# Reading a Binder for a BrnT Family Toxin, One Mutant at a Time

The target is a BrnT family toxin from bacteria.

Target sequence: MPSFEFDANKSALNKEKHGLDFEESKELWKGPVFEFPVREKMREMRYVALGKIDGNPYTGIVSYRGATIRIISVRPSNQREIEQYAVSIKKTESRISKA

Starting binder sequence: QEFSFIEYAEDEEDLEEYIKYLAKKYAPAMGLSEEEFIKLARKYMKRFDEKQKEEFSEAIDKYGEKDPKKFAKEFRKILEKAKQ

Here is the predicted structure of the unmutated complex.
């Protein structure tokens, strides 16, 4: 498991909005996770993390503090994110079967 | 796949930073000062629904670096829709 950090108030707001806090959100990293940079860099680079929690598609928004993952938001994936996860998992499965 | 900041801005603080970034990059293409751009964007981008965010993201993907003049046209259209 990676190391995590987050703002406690943002974690509580995420639970209110999406039904899970950032402690519960760590489950996303227990399975395959595919990360993509957010196009525009502001203060720091953000990443979209595509994965699953209890078999359901979830998307995290994160940044990094060294090796530590800073969780910014975690919510159910939208259709585009679901499709990208499917592409990513298929690529991984294809690579394994050919290797 | 490209993931645009407007779709992943978490709160008003994120949106404010993004507007300042956009002003630096695109205000000249719209014939505006940075301050004029920021005032306009603050007023209307808070109102963007999910579809308008997608349209904005698409305009950035298609024209942002390649054709800022065309991006400026698309952005004005999106802003006009948000006025109403």
């Amino acid at each position: 498991m990676p190391s995590f950090e987050f703002d406690a108030n943002k974690s509580a707001l995420n639970k209110e909005k999406h039904g899970l806090d950032f402690e519960e959100s760590k489950e996303l990293w227990k399975g395959p996770v595919f990360e993509f940079p957010v196009r525009e860099k502001m203060r720091e680079m953000r990443y979209v993390a595509l994965g699953k929690i209890d078999g359901n598609p979830y998307t995290g928004i994160v940044s990094y503090r060294g090796a530590t993952i800073r969780i910014i938001s975690v919510r159910p994936s939208n259709q585009r994110e679901i499709e990208q996860y499917a592409v990513s998992i298929k690529k991984t499965e294809s690579r394994i079967s050919k290797a | 796949q490209e993931f645009s900041f407007i779709e992943y801005a978490e709160d008003e603080e994120d949106l404010e930073e993004y507007i300042k970034y956009l002003a630096k990059k695109y205000a000249p293409a719209m014939g505006l000062s940075e301050e004029e751009f920021i005032k306009l964007a603050r007023k209307y981008m808070k109102r963007f629904d999910e579809k308008q965010k997608e349209e904005f993201s698409e305009a950035i993907d298609k024209y942002g670096e390649k054709d800022p003049k065309k991006f400026a046209k698309e952005f004005r259209k999106i802003l006009e829709k948000a006025k109403q």

Everything below about structure or binding comes from computation; none of it was measured in a laboratory.

## The first helix

Problem. Evaluate the mutant with glutamate 12 to aspartate, tyrosine 18 to phenylalanine and tyrosine 21 to glutamate on the binder's first helix, and glutamate 54 to arginine on its third: predicted better binder, worse binder, or equivalent?

Solution. Equivalent, by prediction, so the starting design remains the best design so far. Tyr18 packs against the target's Glu40 and Met42 and hydrogen-bonds to Glu40; Phe18 keeps the packing but, having no hydroxyl, loses the bond. Tyr21 packs on the same two residues, while Glu21 keeps only Met42. Positions 12 and 54 have no steady contact before or after. Binder Ile60 also loses its packing on Arg39. The contacts do not explain why these losses cost so little.

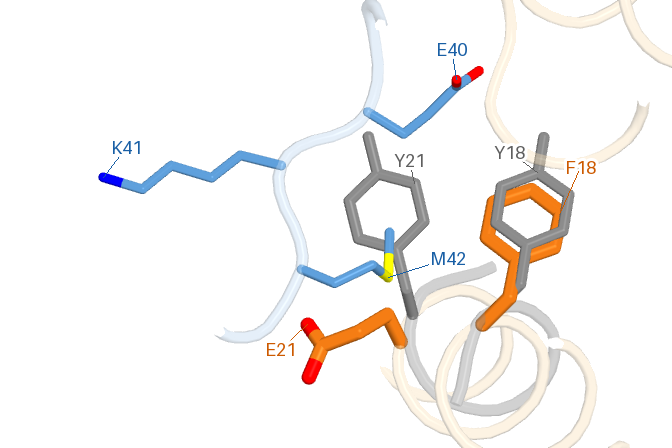
Tyrosine 18 to phenylalanine and tyrosine 21 to glutamate, with the old side chains in gray, the new ones in orange and target residues Glu40, Lys41 and Met42 in blue. Dashes in these pictures mark polar contacts in a single prediction; the text follows the consensus of the predictions, so the two can differ.

## The N-terminal loop

Problem. Up, down, or flat: predicted binding after glutamate 2 to tyrosine and serine 4 to histidine, both in the binder's N-terminal loop?

Solution. Up, by prediction, and this mutant becomes the best design so far. Glu2 forms a salt bridge with the target's Arg39; Tyr2 gives that up but packs on Arg39, and its backbone still hydrogen-bonds to Arg80. Ser4 only hydrogen-bonds to Glu40, whereas His4 keeps that bond and also packs on Arg39 and Glu40. A likely reason is that larger, ring-bearing side chains cover more of the target here. The two substitutions came together, so neither can be credited alone.

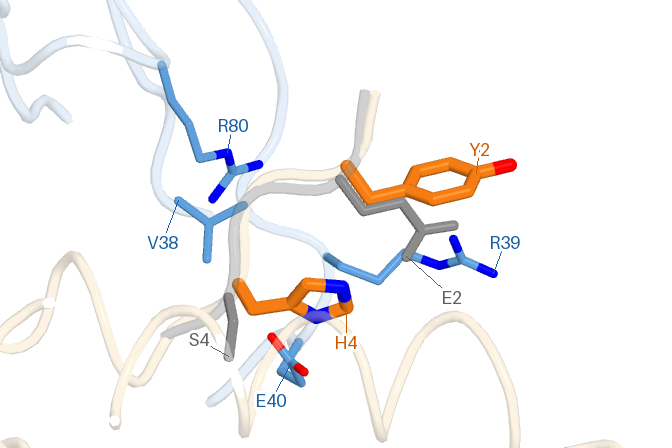
Serine 4 to histidine and glutamate 2 to tyrosine, beside target residues Val38, Arg39, Glu40 and Arg80.

Problem. How would glutamate 7 to tyrosine, a single substitution in the same loop, change the predicted interaction with the target?

Solution. It would weaken it, by prediction, and the substitution is dropped. Glu7 makes a salt bridge with the target's Arg80. Tyr7 still packs on Arg80 and hydrogen-bonds to it, but it carries no negative charge, which probably matters beside an arginine. Elsewhere, binder Tyr8 loses its packing on Glu81 and its backbone hydrogen bond to Arg46, and binder Glu17 loses a hydrogen bond to the backbone of Arg43.

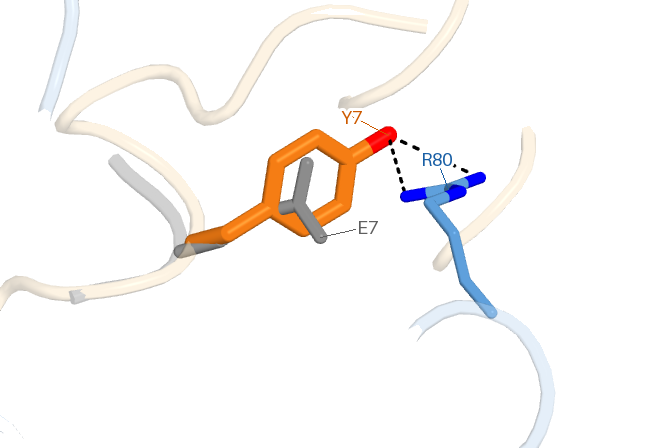
Glutamate 7 to tyrosine, beside target residue Arg80.

Problem. Evaluate glutamine 1 to glutamate, phenylalanine 5 to tyrosine and alanine 9 to methionine in the loop, with glutamate 17 to leucine on the first helix: predicted better binder, worse binder, or equivalent?

Solution. Equivalent, by prediction; the best design so far stands. Tyr5 reproduces the contacts of Phe5, packing on the target's Val38, Glu40, Met42 and Arg46 with a backbone hydrogen bond to Glu40, perhaps because it keeps the aromatic ring. Position 9 grazes Arg46 either way. Glu1 loses the slight touch that Gln1 had on Arg80 and Gln84. Leu17 packs on Arg43, where Glu17 had packed on Met42 and hydrogen-bonded to the backbone of Arg43.

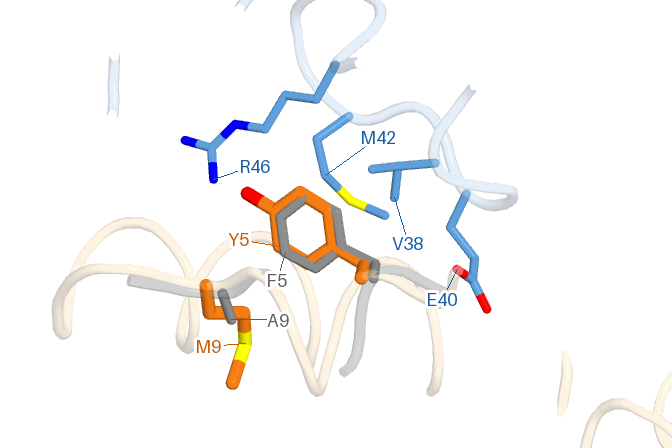
Phenylalanine 5 to tyrosine and alanine 9 to methionine, beside target residues Val38, Glu40, Met42 and Arg46.

Problem. Up, down, or flat: predicted binding after phenylalanine 5 to leucine, alanine 9 to methionine and glutamate 10 to isoleucine, all in the loop?

Solution. Down, by prediction, so none is carried forward. Leu5 keeps its packing on the target's Val38 and Met42 and its backbone bond to Glu40, but no longer packs on Glu40 or Arg46. Ile10 still packs on Ser73 but cannot hydrogen-bond to it as Glu10 does. Met9 loses even the faint touch on Arg46, and Tyr8 loses its backbone bond there. Binder Asp61 gains a salt bridge with Arg39, which evidently does not compensate. Losing the ring at position 5 may contribute, but this mutant cannot isolate it.

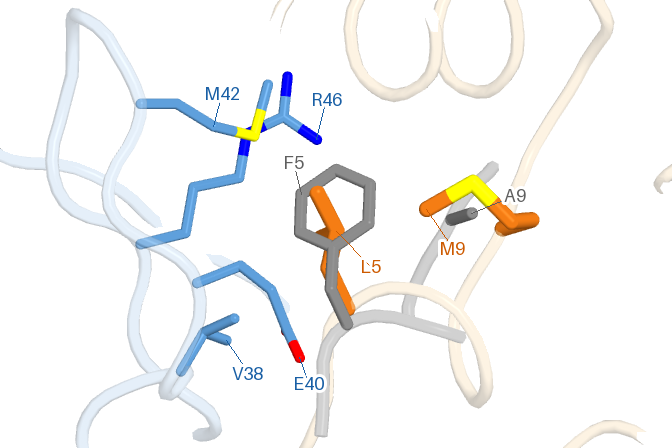
Phenylalanine 5 to leucine and alanine 9 to methionine, beside target residues Val38, Glu40, Met42 and Arg46.

## Where the loop meets the helices

Problem. How would glutamate 7 to aspartate in the loop, tyrosine 21 to tryptophan on the first helix and aspartate 61 to glutamate on the third change the predicted interaction with the target?

Solution. It would strengthen it, by prediction, and all three substitutions join the best design so far. Trp21 keeps the packing on the target's Glu40 and Met42 and adds a hydrogen bond to the backbone of Lys41. Glu61 forms a salt bridge with Arg39, where Asp61 had no steady contact. The shorter Asp7 gives up the salt bridge with Arg80 and only grazes Arg75 and Arg80. Ile60 gains packing on Glu40, while Glu17 loses its bond to the backbone of Arg43. The new contacts at 21 and 61 plausibly outweigh the losses, though their shares are unknown.

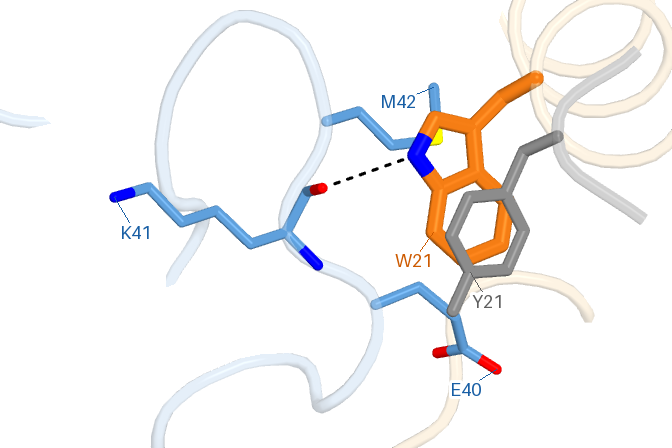
Tyrosine 21 to tryptophan, beside target residues Glu40, Lys41 and Met42.

Problem. Evaluate phenylalanine 3 to proline and glutamate 10 to lysine in the loop, with aspartate 14 to valine and tyrosine 18 to phenylalanine on the first helix: predicted better binder, worse binder, or equivalent?

Solution. Far worse binder, by prediction; the best design so far is unchanged. The model does not settle on a placement for this mutant, so there are no new contacts to compare. At stake were Phe3's packing on the target's Phe36, Val48 and Gln84 and its backbone pairing with Arg39, Glu10's contacts with Ile61 and Ser73, Asp14's salt bridge with Arg46, and Tyr18's bond to Glu40. Valine cannot replace the charge of Asp14, which may be part of the trouble.

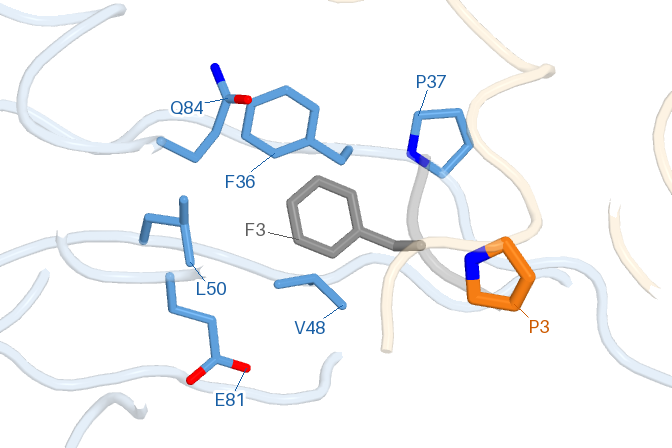
Phenylalanine 3 to proline, beside target residues Phe36, Pro37, Val48, Leu50, Glu81 and Gln84.

Problem. Up, down, or flat: predicted binding after phenylalanine 5 to tyrosine, tyrosine 8 to leucine and glutamate 10 to phenylalanine, all in the loop?

Solution. Far down, by prediction, and nothing is kept. Tyr5 holds every contact of Phe5 and adds a hydrogen bond to the target's Arg46. Leu8 still packs on Val48 and Ile61 and reaches Val38, but loses Glu81 entirely, along with the backbone bond to Arg46. Phe10 packs on Ile61 but loses Ser73. New salt bridges from binder Asp14 to Lys10 and Glu17 to Arg46 do not rescue it. The likeliest loss is polar: neither new side chain at 8 or 10 can hydrogen-bond.

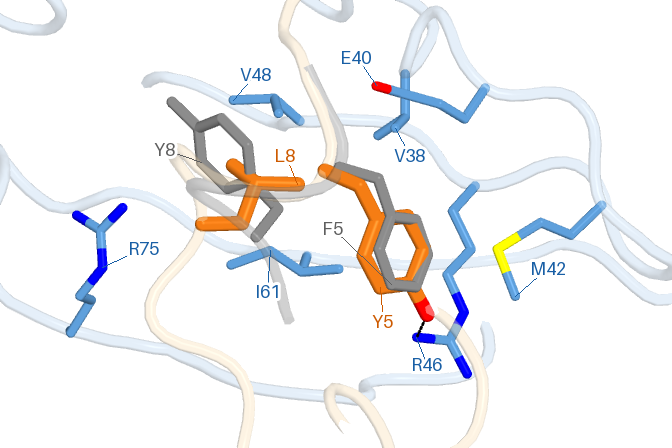
Tyrosine 8 to leucine and phenylalanine 5 to tyrosine, beside target residues Val38, Glu40, Met42, Arg46, Val48, Ile61 and Arg75.

## The third helix

Problem. How would isoleucine 60 to tyrosine, alone on the third helix, change the predicted interaction with the target?

Solution. It would strengthen it, by prediction, and Tyr60 enters the best design so far. Ile60 packs only on the target's Glu40; Tyr60 packs on both Arg39 and Glu40, probably because it is larger. Neighboring Glu61 now packs on Arg39 too, while His4 loses its hydrogen bond to Glu40. As the only substitution, this one owns the result.

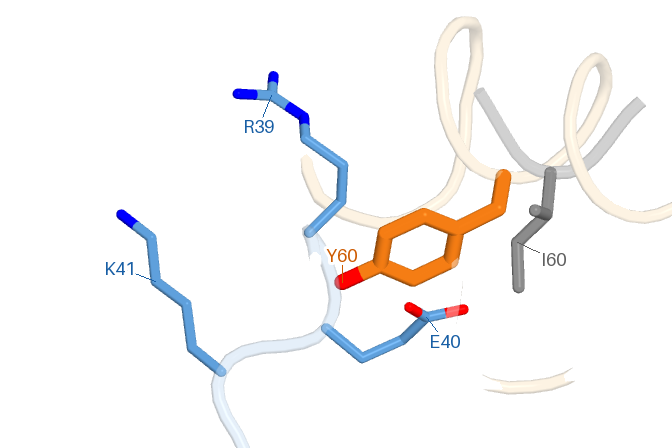
Isoleucine 60 to tyrosine, beside target residues Arg39, Glu40 and Lys41.

Problem. Evaluate glutamate 54 to aspartate and phenylalanine 56 to leucine, both on the third helix: predicted better binder, worse binder, or equivalent?

Solution. Far worse binder, by prediction, so both are set aside. Neither original residue steadily touches the target; Asp54 now grazes Arg80 and Leu56 grazes Glu40. The larger changes lie in the loop: Gln1 loses a hydrogen bond to the backbone of Arg80, and His4 loses its packing on Arg39 and Glu40. Tyr8 gains packing on Val38, and Glu10 gains a salt bridge with Lys10. The contacts do not show why two such quiet positions have so large an effect.

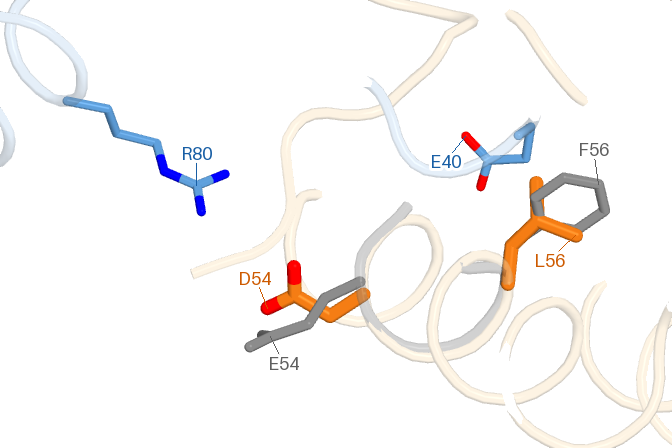
Glutamate 54 to aspartate and phenylalanine 56 to leucine, with the old binder laid onto the new pose, beside target residues Glu40 and Arg80.

## The loop and its neighbors

Problem. Up, down, or flat: predicted binding after phenylalanine 5 to leucine, this time alone?

Solution. Far down, by prediction; Phe5 stays. Leu5 still packs on the target's Val38, Glu40 and Met42 and keeps the backbone bond to Glu40, but loses Arg46, and Tyr8's backbone bond to Arg46 goes as well. Glu10 gains a salt bridge with Arg75 and a backbone bond to Lys17, without rescuing the mutant. Leucine is greasy but not aromatic, so the ring itself probably matters here.

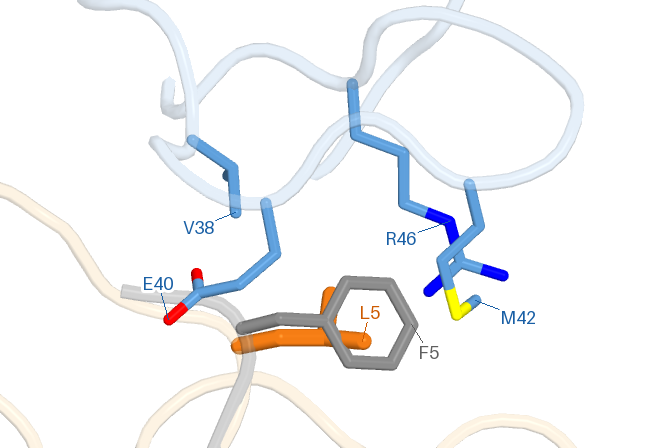
Phenylalanine 5 to leucine, beside target residues Val38, Glu40, Met42 and Arg46.

Problem. How would histidine 4 to phenylalanine and phenylalanine 5 to threonine, neighbors in the loop, change the predicted interaction with the target?

Solution. It would weaken it greatly, by prediction, and neither is adopted. Phe4 packs on the target's Arg39 and Glu40 just as His4 does. Thr5 keeps the backbone bond to Glu40 and adds a side-chain bond to it, but loses Val38, Met42 and Arg46. Threonine is probably too small and polar to fill the place of Phe5, though the pairing leaves some doubt.

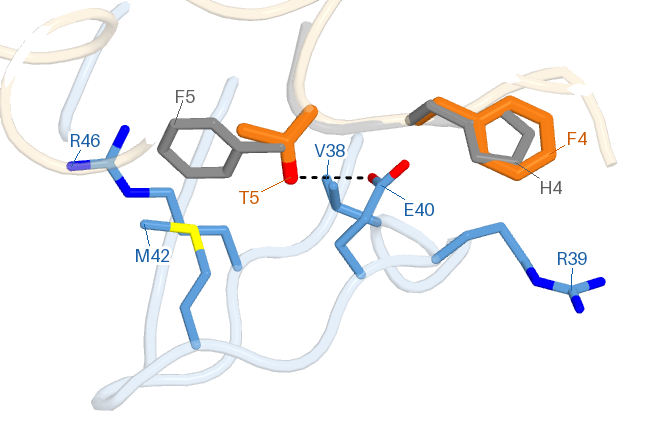
Phenylalanine 5 to threonine and histidine 4 to phenylalanine, beside target residues Val38, Arg39, Glu40, Met42 and Arg46.

Problem. Evaluate glutamate 10 to serine in the loop, lysine 20 to glutamate on the first helix, and glutamine 52 to histidine and glutamate 54 to aspartate on the third: predicted better binder, worse binder, or equivalent?

Solution. Better binder, by prediction, and all four substitutions enter the best design so far. Asp54 forms a salt bridge with the target's Arg80, a sensible pairing of opposite charges. Ser10 only grazes Lys17, Ile72 and Ser73, giving up Glu10's bond to Ser73. Positions 20 and 52 touch nothing steadily, and Tyr8 loses its backbone bond to Arg46. The salt bridge may help, but aspartate 54 also appeared in a much weaker mutant, so it earns no sole credit.

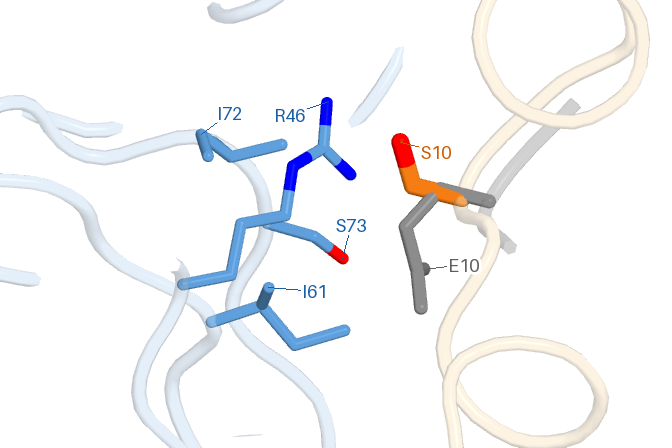
Glutamate 10 to serine, beside target residues Arg46, Ile61, Ile72 and Ser73.

Problem. Up, down, or flat: predicted binding after phenylalanine 5 to valine and tyrosine 8 to arginine in the loop, with tyrosine 18 to tryptophan on the first helix?

Solution. Far down, by prediction, and the best design so far holds. No reliable arrangement emerges, so the new contacts are unknown. The old ones are Phe5's packing on the target's Val38, Glu40, Met42 and Arg46, Tyr8's on Val48, Ile61 and Glu81, and Tyr18's on Glu40 and Met42, plus hydrogen bonds from all three. Valine's small, ringless side chain is a plausible weak point, but the three effects cannot be separated.

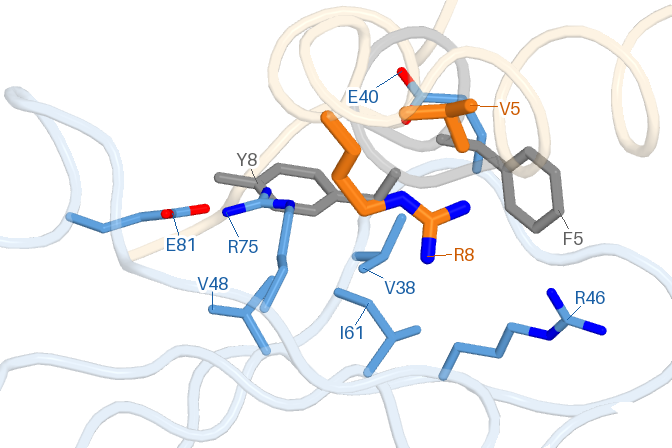
Tyrosine 8 to arginine and phenylalanine 5 to valine, beside target residues Val38, Glu40, Arg46, Val48, Ile61, Arg75 and Glu81.

Problem. How would aspartate 14 to phenylalanine and glutamate 17 to glutamine on the first helix, with aspartate 54 to asparagine on the third, change the predicted interaction with the target?

Solution. It would weaken it greatly, by prediction, and all three are rejected. Again the model gives no dependable placement. Asp14 had a salt bridge with the target's Arg46, Asp54 had one with Arg80, and Glu17 packed on Met42. Each substitution removes a negative charge, a probable handicap opposite arginines, though the share of each is unknown.

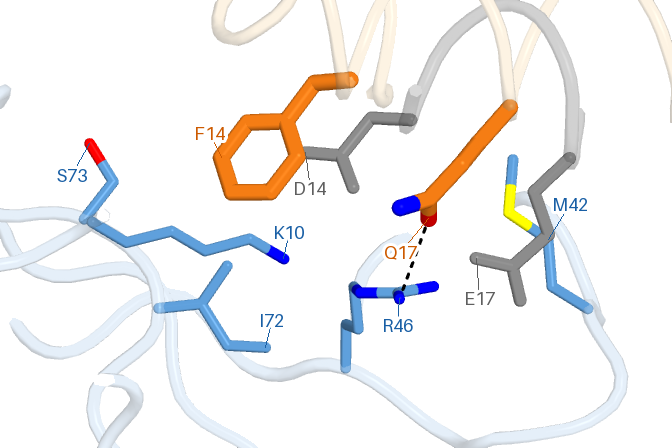
Aspartate 14 to phenylalanine and glutamate 17 to glutamine, beside target residues Lys10, Met42, Arg46, Ile72 and Ser73.

Problem. Evaluate phenylalanine 3 to isoleucine and phenylalanine 5 to glutamine in the loop, with aspartate 14 to threonine on the first helix: predicted better binder, worse binder, or equivalent?

Solution. Far worse binder, by prediction, so the best design so far is retained. The binder's position is once more unresolved. Phe3 had packed on the target's Phe36, Val48 and Gln84, Phe5 on Val38, Glu40, Met42 and Arg46, and Asp14 had bridged to Arg46. Swapping two aromatic rings and a charge for side chains with neither is a likely, if undivided, cause.

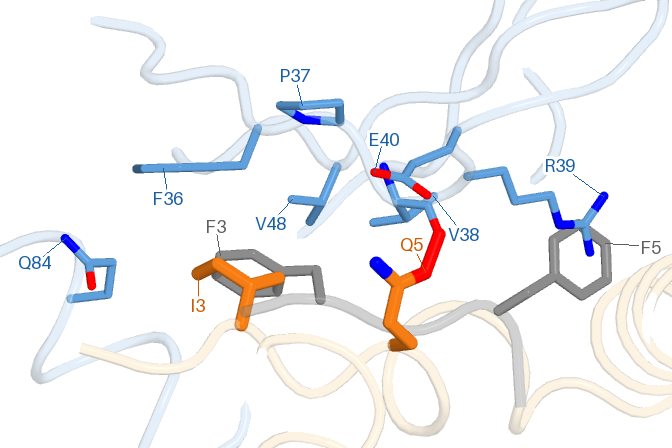
Phenylalanine 3 to isoleucine and phenylalanine 5 to glutamine, beside target residues Phe36, Pro37, Val38, Arg39, Glu40, Val48 and Gln84.

## The whole complex

The overall best is the mutant that brought in Ser10, Glu20, His52 and Asp54, on top of Tyr2, His4, Asp7, Trp21, Tyr60 and Glu61. It is predicted to bind far better than the starting design.

Final binder sequence: QYFHFIDYASDEEDLEEYIEWLAKKYAPAMGLSEEEFIKLARKYMKRFDEKHKDEFSEAYEKYGEKDPKKFAKEFRKILEKAKQ

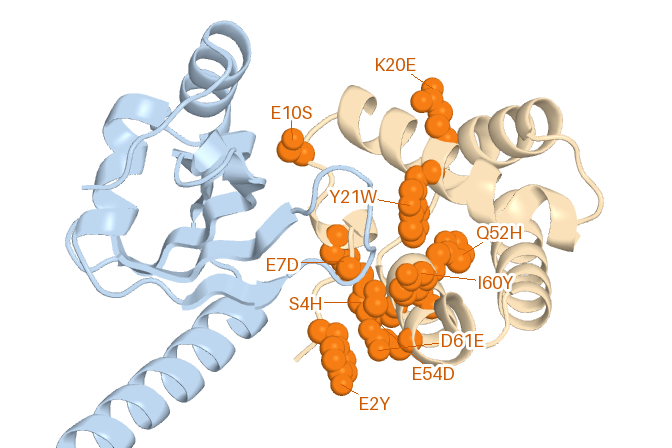
The whole final complex, with the target in pale blue, the binder in pale orange and the side chains that differ from the start as orange spheres.

## What this target wants from a binder

The predictions favor an aromatic residue at binder position 5, against the target's Val38, Glu40, Met42 and Arg46. Leucine alone is predicted to be much worse there, and valine, threonine and glutamine appear only in much weaker mutants. Tyrosine keeps the contacts, but its record is mixed because it always came with other changes.

Around the target's Arg39 and Glu40, the predictions favor broad side chains: tyrosine at 60, on its own evidence, and tyrosine 2 with histidine 4 as a pair. Tryptophan 21, beside Glu40, Lys41 and Met42, and glutamate 61, bridging to Arg39, belong to a successful group but are not proven singly.

The target's arginines appear to suit acids. Tyrosine at 7 is predicted to be worse than glutamate, while aspartate is tolerated within a better mutant. Aspartate 14, opposite Arg46, is best kept: every mutant that loses it is predicted to be far worse, always with other changes present. Aspartate 54 can bridge to Arg80, but its results depend on its companions.

Phe3 and Tyr8 also look worth keeping, since every mutant replacing either is far weaker by prediction, though neither was tested alone. Position 10 need not be acidic, as serine sits in the best design, but isoleucine, phenylalanine and lysine appear only in weaker mutants. Above all, the predictions advise against trading the loop's aromatic rings for small or polar side chains, or the acids facing arginines for neutral ones.